# A minibinder against a Chryseobacterium plasmid stabilization protein

The target was a plasmid stabilization protein from Chryseobacterium, or possibly one domain of it.

Target sequence: MRIIFSEIASRSYEDIIEFLSRNWTEKEISLFIDEAEKVAEKLKKGKFNLYQKYSHNVRSALIGKKHVRMFFRKESEDLIKVLLFFDMRQDPQKLLDLLS

Starting binder sequence: GERSFPPFNLLKFYAKQEVRLAFAARRRAAARGLPPPPFKIGDAAAIYEDPSALDRFEGPDRELVREAYERVLAEQ

Computed backbone of the complex, before any changes:
Amino acid sequence: MRIIFSEIASRSYEDIIEFLSRNWTEKEISLFIDEAEKVAEKLKKGKFNLYQKYSHNVRSALIGKKHVRMFFRKESEDLIKVLLFFDMRQDPQKLLDLLS
Amino acid sequence: GERSFPPFNLLKFYAKQEVRLAFAARRRAAARGLPPPPFKIGDAAAIYEDPSALDRFEGPDRELVREAYERVLAEQ
Repeated sequence: MRIIFSEIASRSYEDIIEFLSRNWTEKEISLFIDEAEKVAEKLKKGKFNLYQKYSHNVRSALIGKKHVRMFFRKESEDLIKVLLFFDMRQDPQKLLDLLS
Repeated sequence: GERSFPPFNLLKFYAKQEVRLAFAARRRAAARGLPPPPFKIGDAAAIYEDPSALDRFEGPDRELVREAYERVLAEQ
């Protein structure tokens, strides 16, 4: 299973880390980065169906002390695309817009 | 759009180094009684496109990121 990032996923990942830095320690942010990697490693092993369904071919993982969802889509039998990292405390309409 | 992106392990190493440097800069400013500098994370794709950006890292961490970067290039 190959994993790729959309441009929006990469931007949101960076933006989330910068936002978390306002209140989190360096260690807590390092653990967030590790959590994202662990999700990616499970997806590489084909563990897509472990994760909560968002829509037909889109699933998500809850990370970052349950504040952040990492969204990903199965593009084919051998390809998963990470779509977005989203802080769930934000306006849900923003999530719909970013995933549309 | 979409574009090709570095492997996730390279993104992880880059993000962790940028975070470490940013917190170190905050500690230096605090020790001098100065306001904290802006916190920002560099784009990992910038290293993928221009390896001179690796000069921002120091010591063993630079070598780890360089090794991961070279592995990505060999796989293309």

All structures and binding outcomes here were computed, and none was measured experimentally.

## The binder's first helix

The first candidate, E18F, replaced a binder glutamate that had no steady contact with the target. Relative to the starting design, it made the predicted interaction stronger, and it became the current lead. The new ring lay against the target's Ile17, Glu18 and Ser21, displacing the binder's Phe39 from the latter two. It probably helped by covering nonpolar surface and removing a negative charge near an acidic residue.

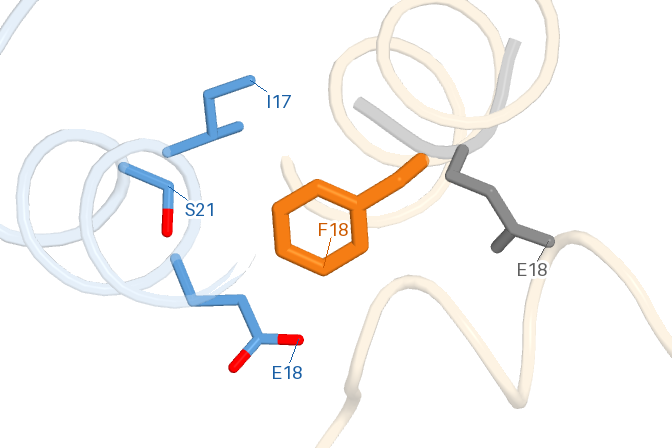
E18F beside the target's Ile17, Glu18 and Ser21, with the old side chain gray, the new one orange and target residues blue. Throughout, dashed lines are the polar contacts of just the one model drawn; some don't hold up in repeat predictions, and the text doesn't count them.

F5H changed a binder ring that touched the target's Glu7, Ser10, Arg11 and Glu14. Once it was made, predicted binding stayed about level with the current lead, and the edit was set aside. Histidine shifted toward the target's Phe5 and Ser6 and hydrogen-bonded to the backbone of Glu7, apparently trading one set of contacts for an equivalent one.

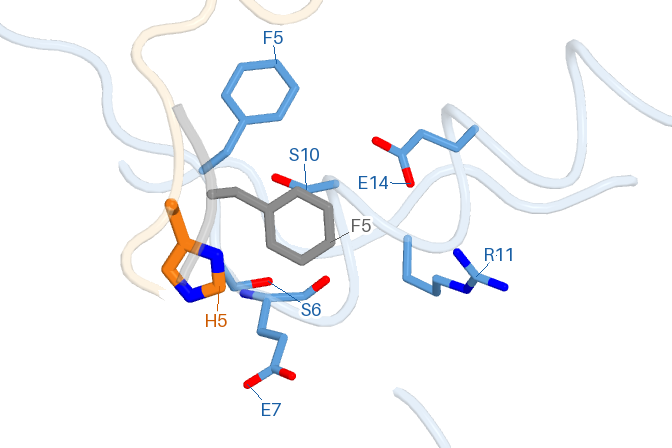
F5H with the target's Phe5, Ser6, Glu7, Ser10, Arg11 and Glu14.

K12R altered a binder lysine that rested on the target's Ile33 and formed a salt bridge with Glu37. According to the prediction, this candidate bound better than the current lead, which it replaced. Arginine kept the same partners, so the contacts alone did not explain the gain, although its broad guanidinium group may have met the carboxylate more favorably.

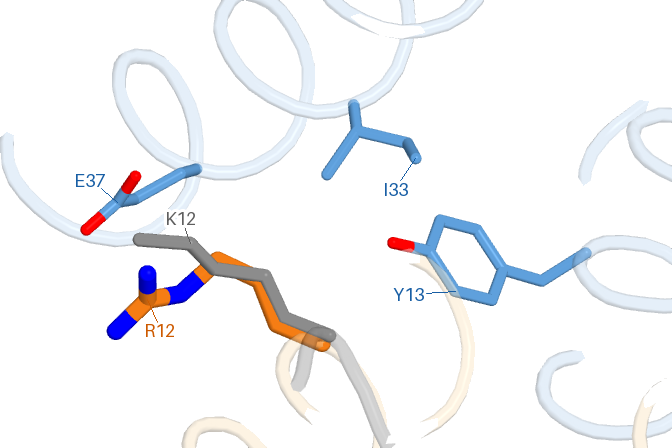
K12R with the target's Tyr13, Ile33 and Glu37.

The binder's Phe8, changed in F8H, lay against the target's Phe5 and Ala40. The edit was expected to weaken binding and was dropped. Histidine reached Phe5 but lost Ala40, suggesting that a smaller, more polar ring suited this hydrophobic patch less well.

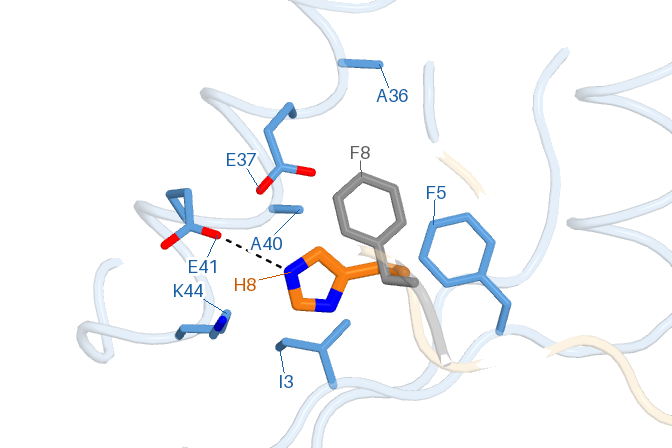
F8H among target residues including Ile3, Phe5, Glu37 and Ala40.

## The second helix and the edges of the interface

I41D edited the binder's second helix, where isoleucine nestled against the target's Glu14, Ile17 and Glu18 and made a backbone hydrogen bond to Glu18. Relative to the current lead, the predicted interaction was far weaker, and the edit was rejected. Aspartate sat near the target's Asp15 and Glu18, and the binder's Lys40 lost its packing with Glu18. Lost hydrophobic contact and charge repulsion probably both contributed.

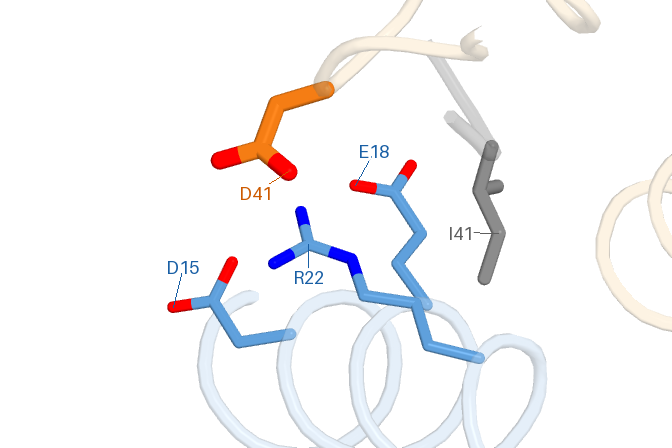
I41D with the target's Asp15, Glu18 and Arg22, the old binder laid onto the new pose.

F18L/I41S changed both that isoleucine and the binder ring covering the target's Ile17, Glu18 and Ser21. With these edits made, the modelled interaction was severely undermined, and neither was kept. Leucine only grazed the target, while serine hydrogen-bonded to its Asp15 in place of the former packing. Cover around the target's Ile17 had thinned from both sides, but the loss could not be apportioned between the edits.

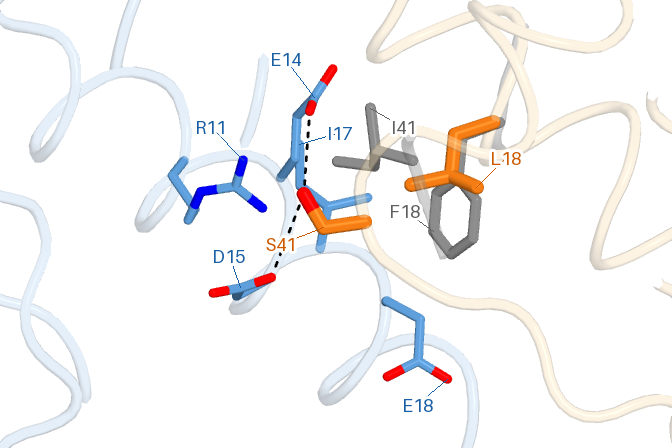
F18L/I41S with the target's Arg11, Glu14, Asp15, Ile17 and Glu18, the old binder laid onto the new pose.

E2W/R12N replaced the binder's Glu2, then without a steady partner, and the arginine that engaged the target's Ile33 and Glu37. By prediction, this candidate bound much like the current lead, which stayed in place. Tryptophan found no lasting contact, and asparagine hydrogen-bonded to the target's Tyr13. The binder's Lys16 took up a salt bridge with the target's Glu37, perhaps compensating for the missing arginine.

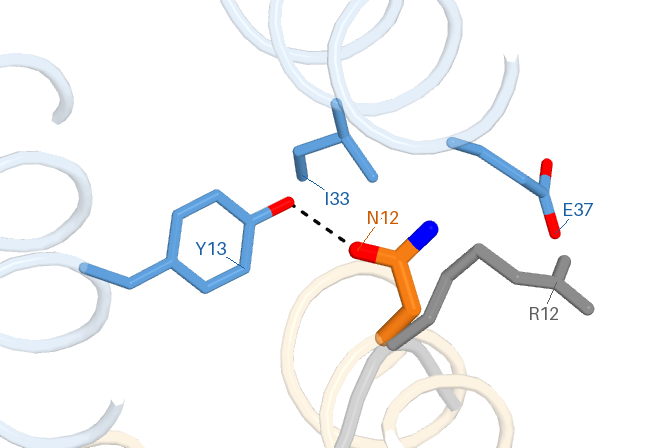
R12N with the target's Tyr13, Ile33 and Glu37.

F5Y/A46R changed the binder's Phe5, by then touching the target's Glu7 and Ser10, and Ala46, which had no steady contact. The pair was expected to leave binding about as it was and was not adopted. Tyrosine also reached the target's Arg11 and Glu14, to no evident benefit, while the arginine remained unengaged.

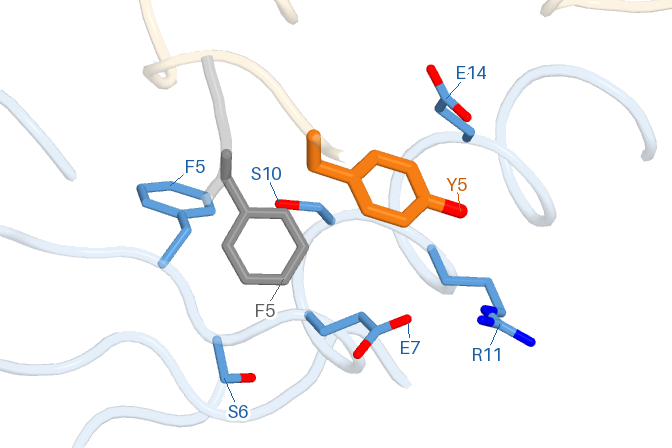
F5Y with target residues including Glu7, Ser10, Arg11 and Glu14.

R26L replaced a binder arginine that hydrogen-bonded to the backbone of the target's Ser21. Compared with the current lead, the computed interaction was far weaker, so arginine stayed. Leucine held no steady contact. Carbonyls near the end of a helix often lack partners within it, and the long, positive donor had probably capped one in a way leucine could not.

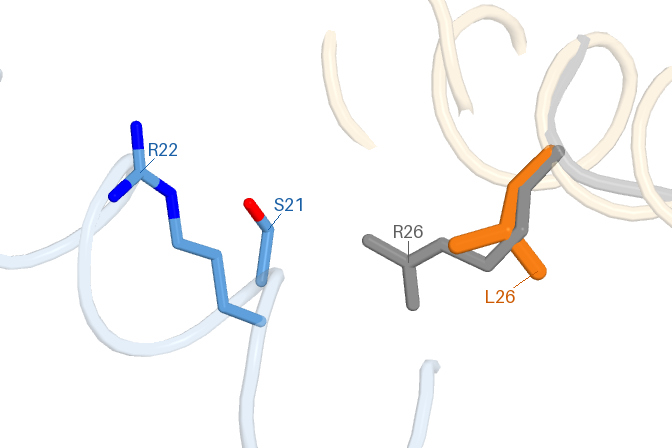
R26L with the target's Ser21 and Arg22.

## Around the binder's amino terminus

F5Y/A22G again changed the binder ring beside the target's Glu7 and Ser10, this time along with Ala22, which had no steady target contact. Once both edits were made, the predicted interaction was strengthened, and this candidate became the current lead. Tyrosine again extended to the target's Arg11 and Glu14, and glycine gained no partner. Since the same tyrosine contacts had brought no gain alongside A46R, they did not explain the result, and neither edit could be credited alone.

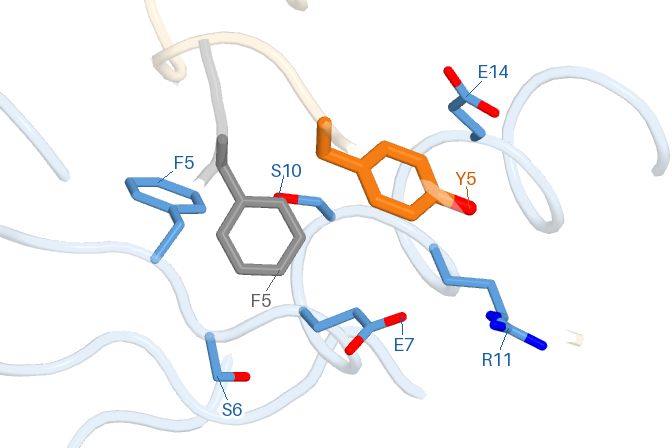
F5Y, from the F5Y/A22G candidate, with target residues including Glu7, Ser10, Arg11 and Glu14.

P7E replaced a proline in the binder's first helix that made no steady target contact. The variant was predicted to bind better than the current lead and took its place. Glutamate found no partner either, but its neighbors rearranged. The binder's Glu2 formed a salt bridge with the target's Lys81, and its Arg3 hydrogen-bonded to the target's Ser10 and, backbone to backbone, to Phe5. The binder's Tyr5 left the target's Ser10, and its Ala15 loosened from Tyr13 and Ile33. Removing a rigid proline may have let the terminus settle along the target's strand.

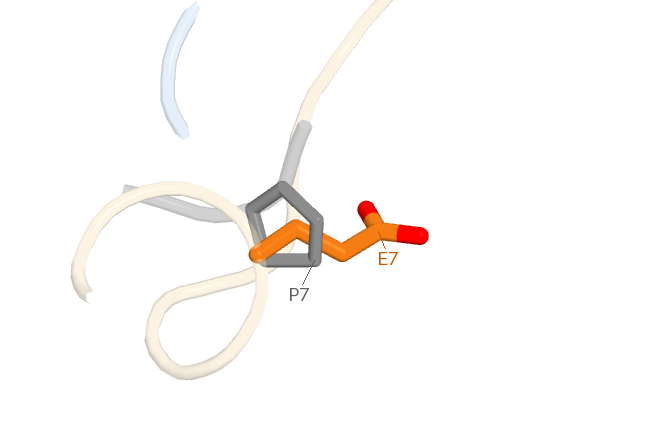
P7E, with no target residue close enough to be drawn.

L11F enlarged a binder leucine seated among the target's Ser10, Tyr13 and Glu14. It was expected to weaken binding greatly and was discarded. The ring kept Tyr13 and Glu14 but lost Ser10, and the binder's Tyr5 lost a hydrogen bond to the backbone of the target's Glu41. The site seemed to fit leucine more closely than a wide, rigid ring.

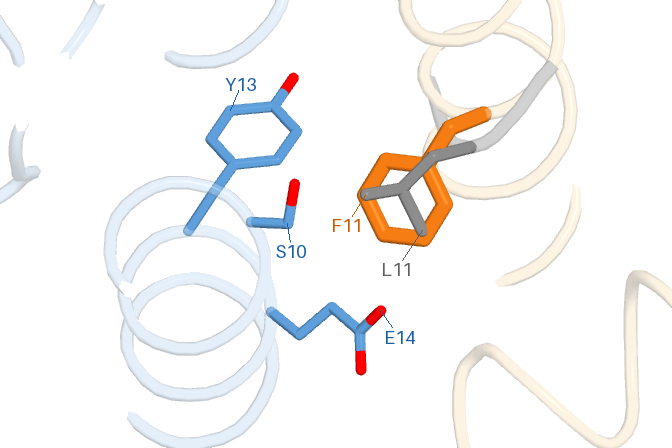
L11F with the target's Ser10, Tyr13 and Glu14.

R3I changed the binder residue that bonded to the target's Phe5 through its backbone and also to Ser10. Relative to the current lead, the predicted interaction was neither stronger nor weaker, and the edit was left out. Isoleucine kept the backbone bond and leaned on the target's Phe5, although the Ser10 bond and some contacts of the binder's Tyr5 and Phe8 disappeared. The backbone pairing may have mattered more here than the side chain.

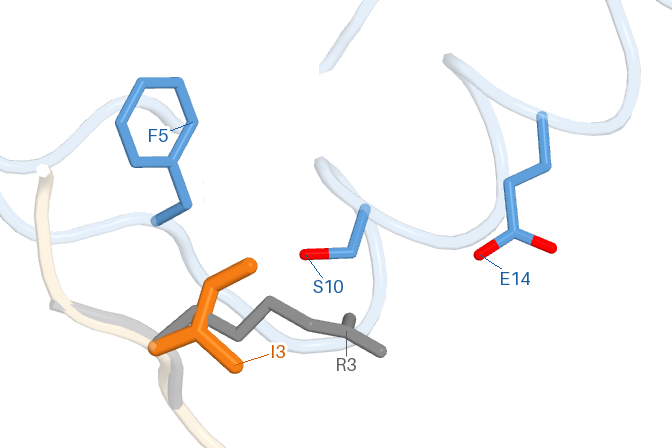
R3I with the target's Phe5, Ser10 and Glu14.

## The connecting loop and the central face

K40E reversed the charge of a binder loop lysine that lay against the target's Glu18 and formed a salt bridge with it. With the edit made, the modelled interaction was undermined, and lysine was retained. Two carboxylates now sat close together, probably turning attraction into repulsion.

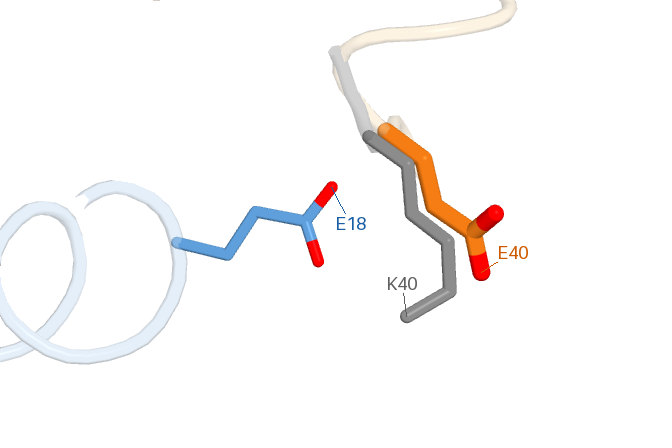
K40E with the target's Glu18.

A15F/I41K changed the binder's Ala15, which only brushed the target's Tyr13, Ile17 and Ile33, and Ile41, which covered its Glu14, Ile17 and Glu18. According to the prediction, this candidate bound far worse than the current lead, and it was abandoned. Phenylalanine met the target's Glu14 and Ile17, while lysine formed salt bridges with Glu14 and Asp15. However, the binder's Leu11 lost the target's Tyr13, and its residues 18 and 41 both lost Ile17. The new contacts apparently could not repay the disturbed packing, though either edit might have been responsible.

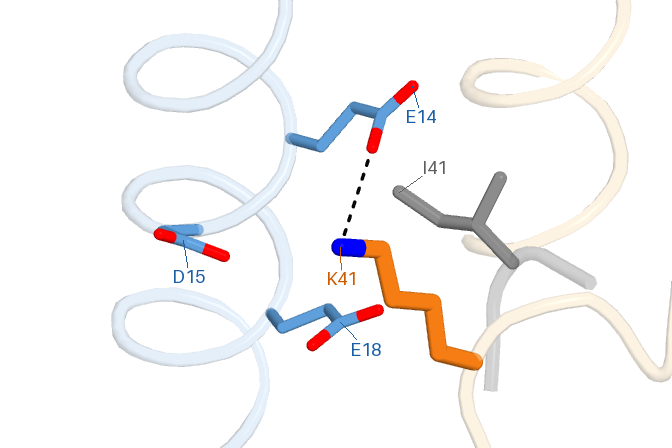
I41K with the target's Glu14, Asp15 and Glu18, the old binder laid onto the new pose.

F8Q replaced a binder ring by then surrounded by the target's Phe5, Tyr13 and Phe85. It was expected to weaken binding sharply and was not kept. Glutamine still touched Phe5 and hydrogen-bonded to the target's Ser10, but lost the other rings. As with histidine, polarity seemed a poor substitute for a large hydrophobic face.

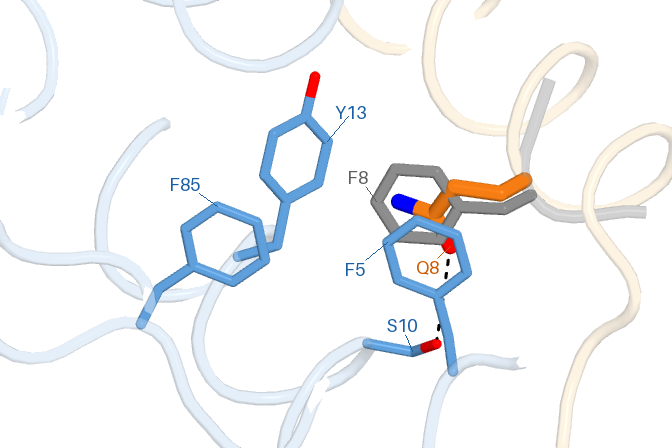
F8Q with the target's Phe5, Ser10, Tyr13 and Phe85.

V19M lengthened a binder valine that rested on the target's Glu26 and Ile29. Against the current lead, it made the predicted interaction weaker, so valine stayed. Methionine also reached the target's Ser30, but the binder's Arg27 lost its salt bridge with Glu26, and its Tyr5 lost the bond to Glu41. The longer chain may have nudged the helix out of position.

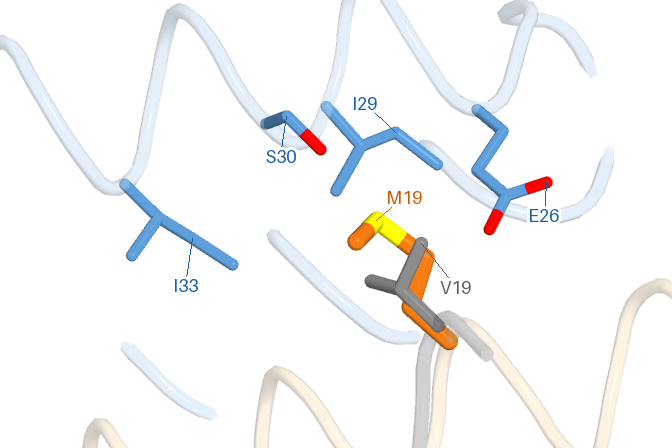
V19M with the target's Glu26, Ile29, Ser30 and Ile33.

A15Y changed only the binder alanine lying just within reach of the target's Tyr13, Ile17 and Ile33. Once it was made, the computed interaction was badly undermined, and the edit was rejected. Tyrosine pressed against the target's Tyr13, Glu14 and Ile17 and hydrogen-bonded to Glu14, yet the binder's Tyr5 and Phe8 lost contacts farther along. Both rings tried here were consistent with a space too tight for bulk.

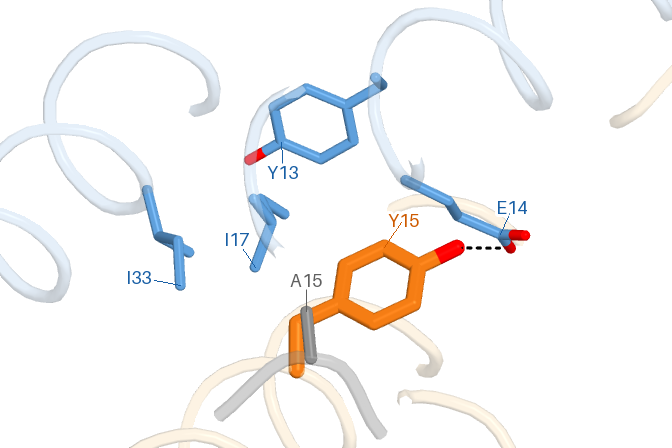
A15Y with the target's Tyr13, Glu14, Ile17 and Ile33.

## What the target favored

The best design was the lead established by P7E, carrying F5Y/P7E/K12R/E18F/A22G. It was predicted to bind far better than the starting design, with a confidently modelled interface.

Final binder sequence: GERSYPEFNLLRFYAKQFVRLGFAARRRAAARGLPPPPFKIGDAAAIYEDPSALDRFEGPDRELVREAYERVLAEQ

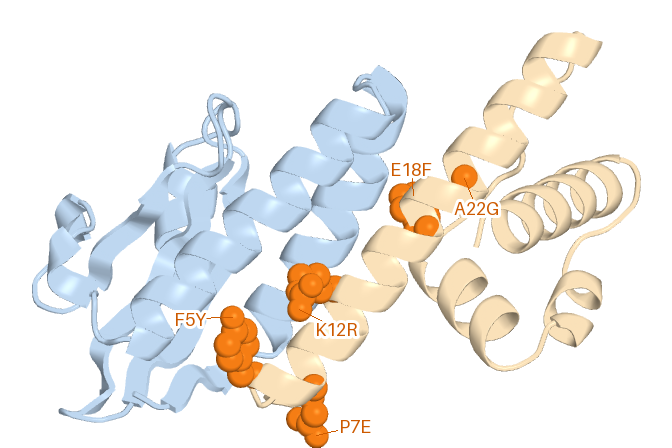
The final complex, with the target pale blue, the binder pale orange and side chains that differ from the start as orange spheres.

The predictions favored a closely fitted hydrophobic core. On the binder, this meant phenylalanine at 8 for the target's aromatic cluster, leucine at 11 beside its Tyr13, and Phe18 and Ile41 over its Ile17. Positions 15 and 19 did best with compact alanine and valine.

Around that core, they favored positive binder side chains: Arg26 for the backbone of the target's Ser21, Lys40 for its Glu18, and Arg12 for its Glu37, although the binder's Lys16 seemed able to stand in there. The amino terminus tolerated more variety at positions 3 and 5, and did better with glutamate than proline at 7.

The changes to avoid, by these predictions, were polar residues at binder positions 8 and 41, added bulk at 11, 15 and 19, loss of the hydrogen-bond donor at 26, and negative charge facing the target's Asp15 and Glu18.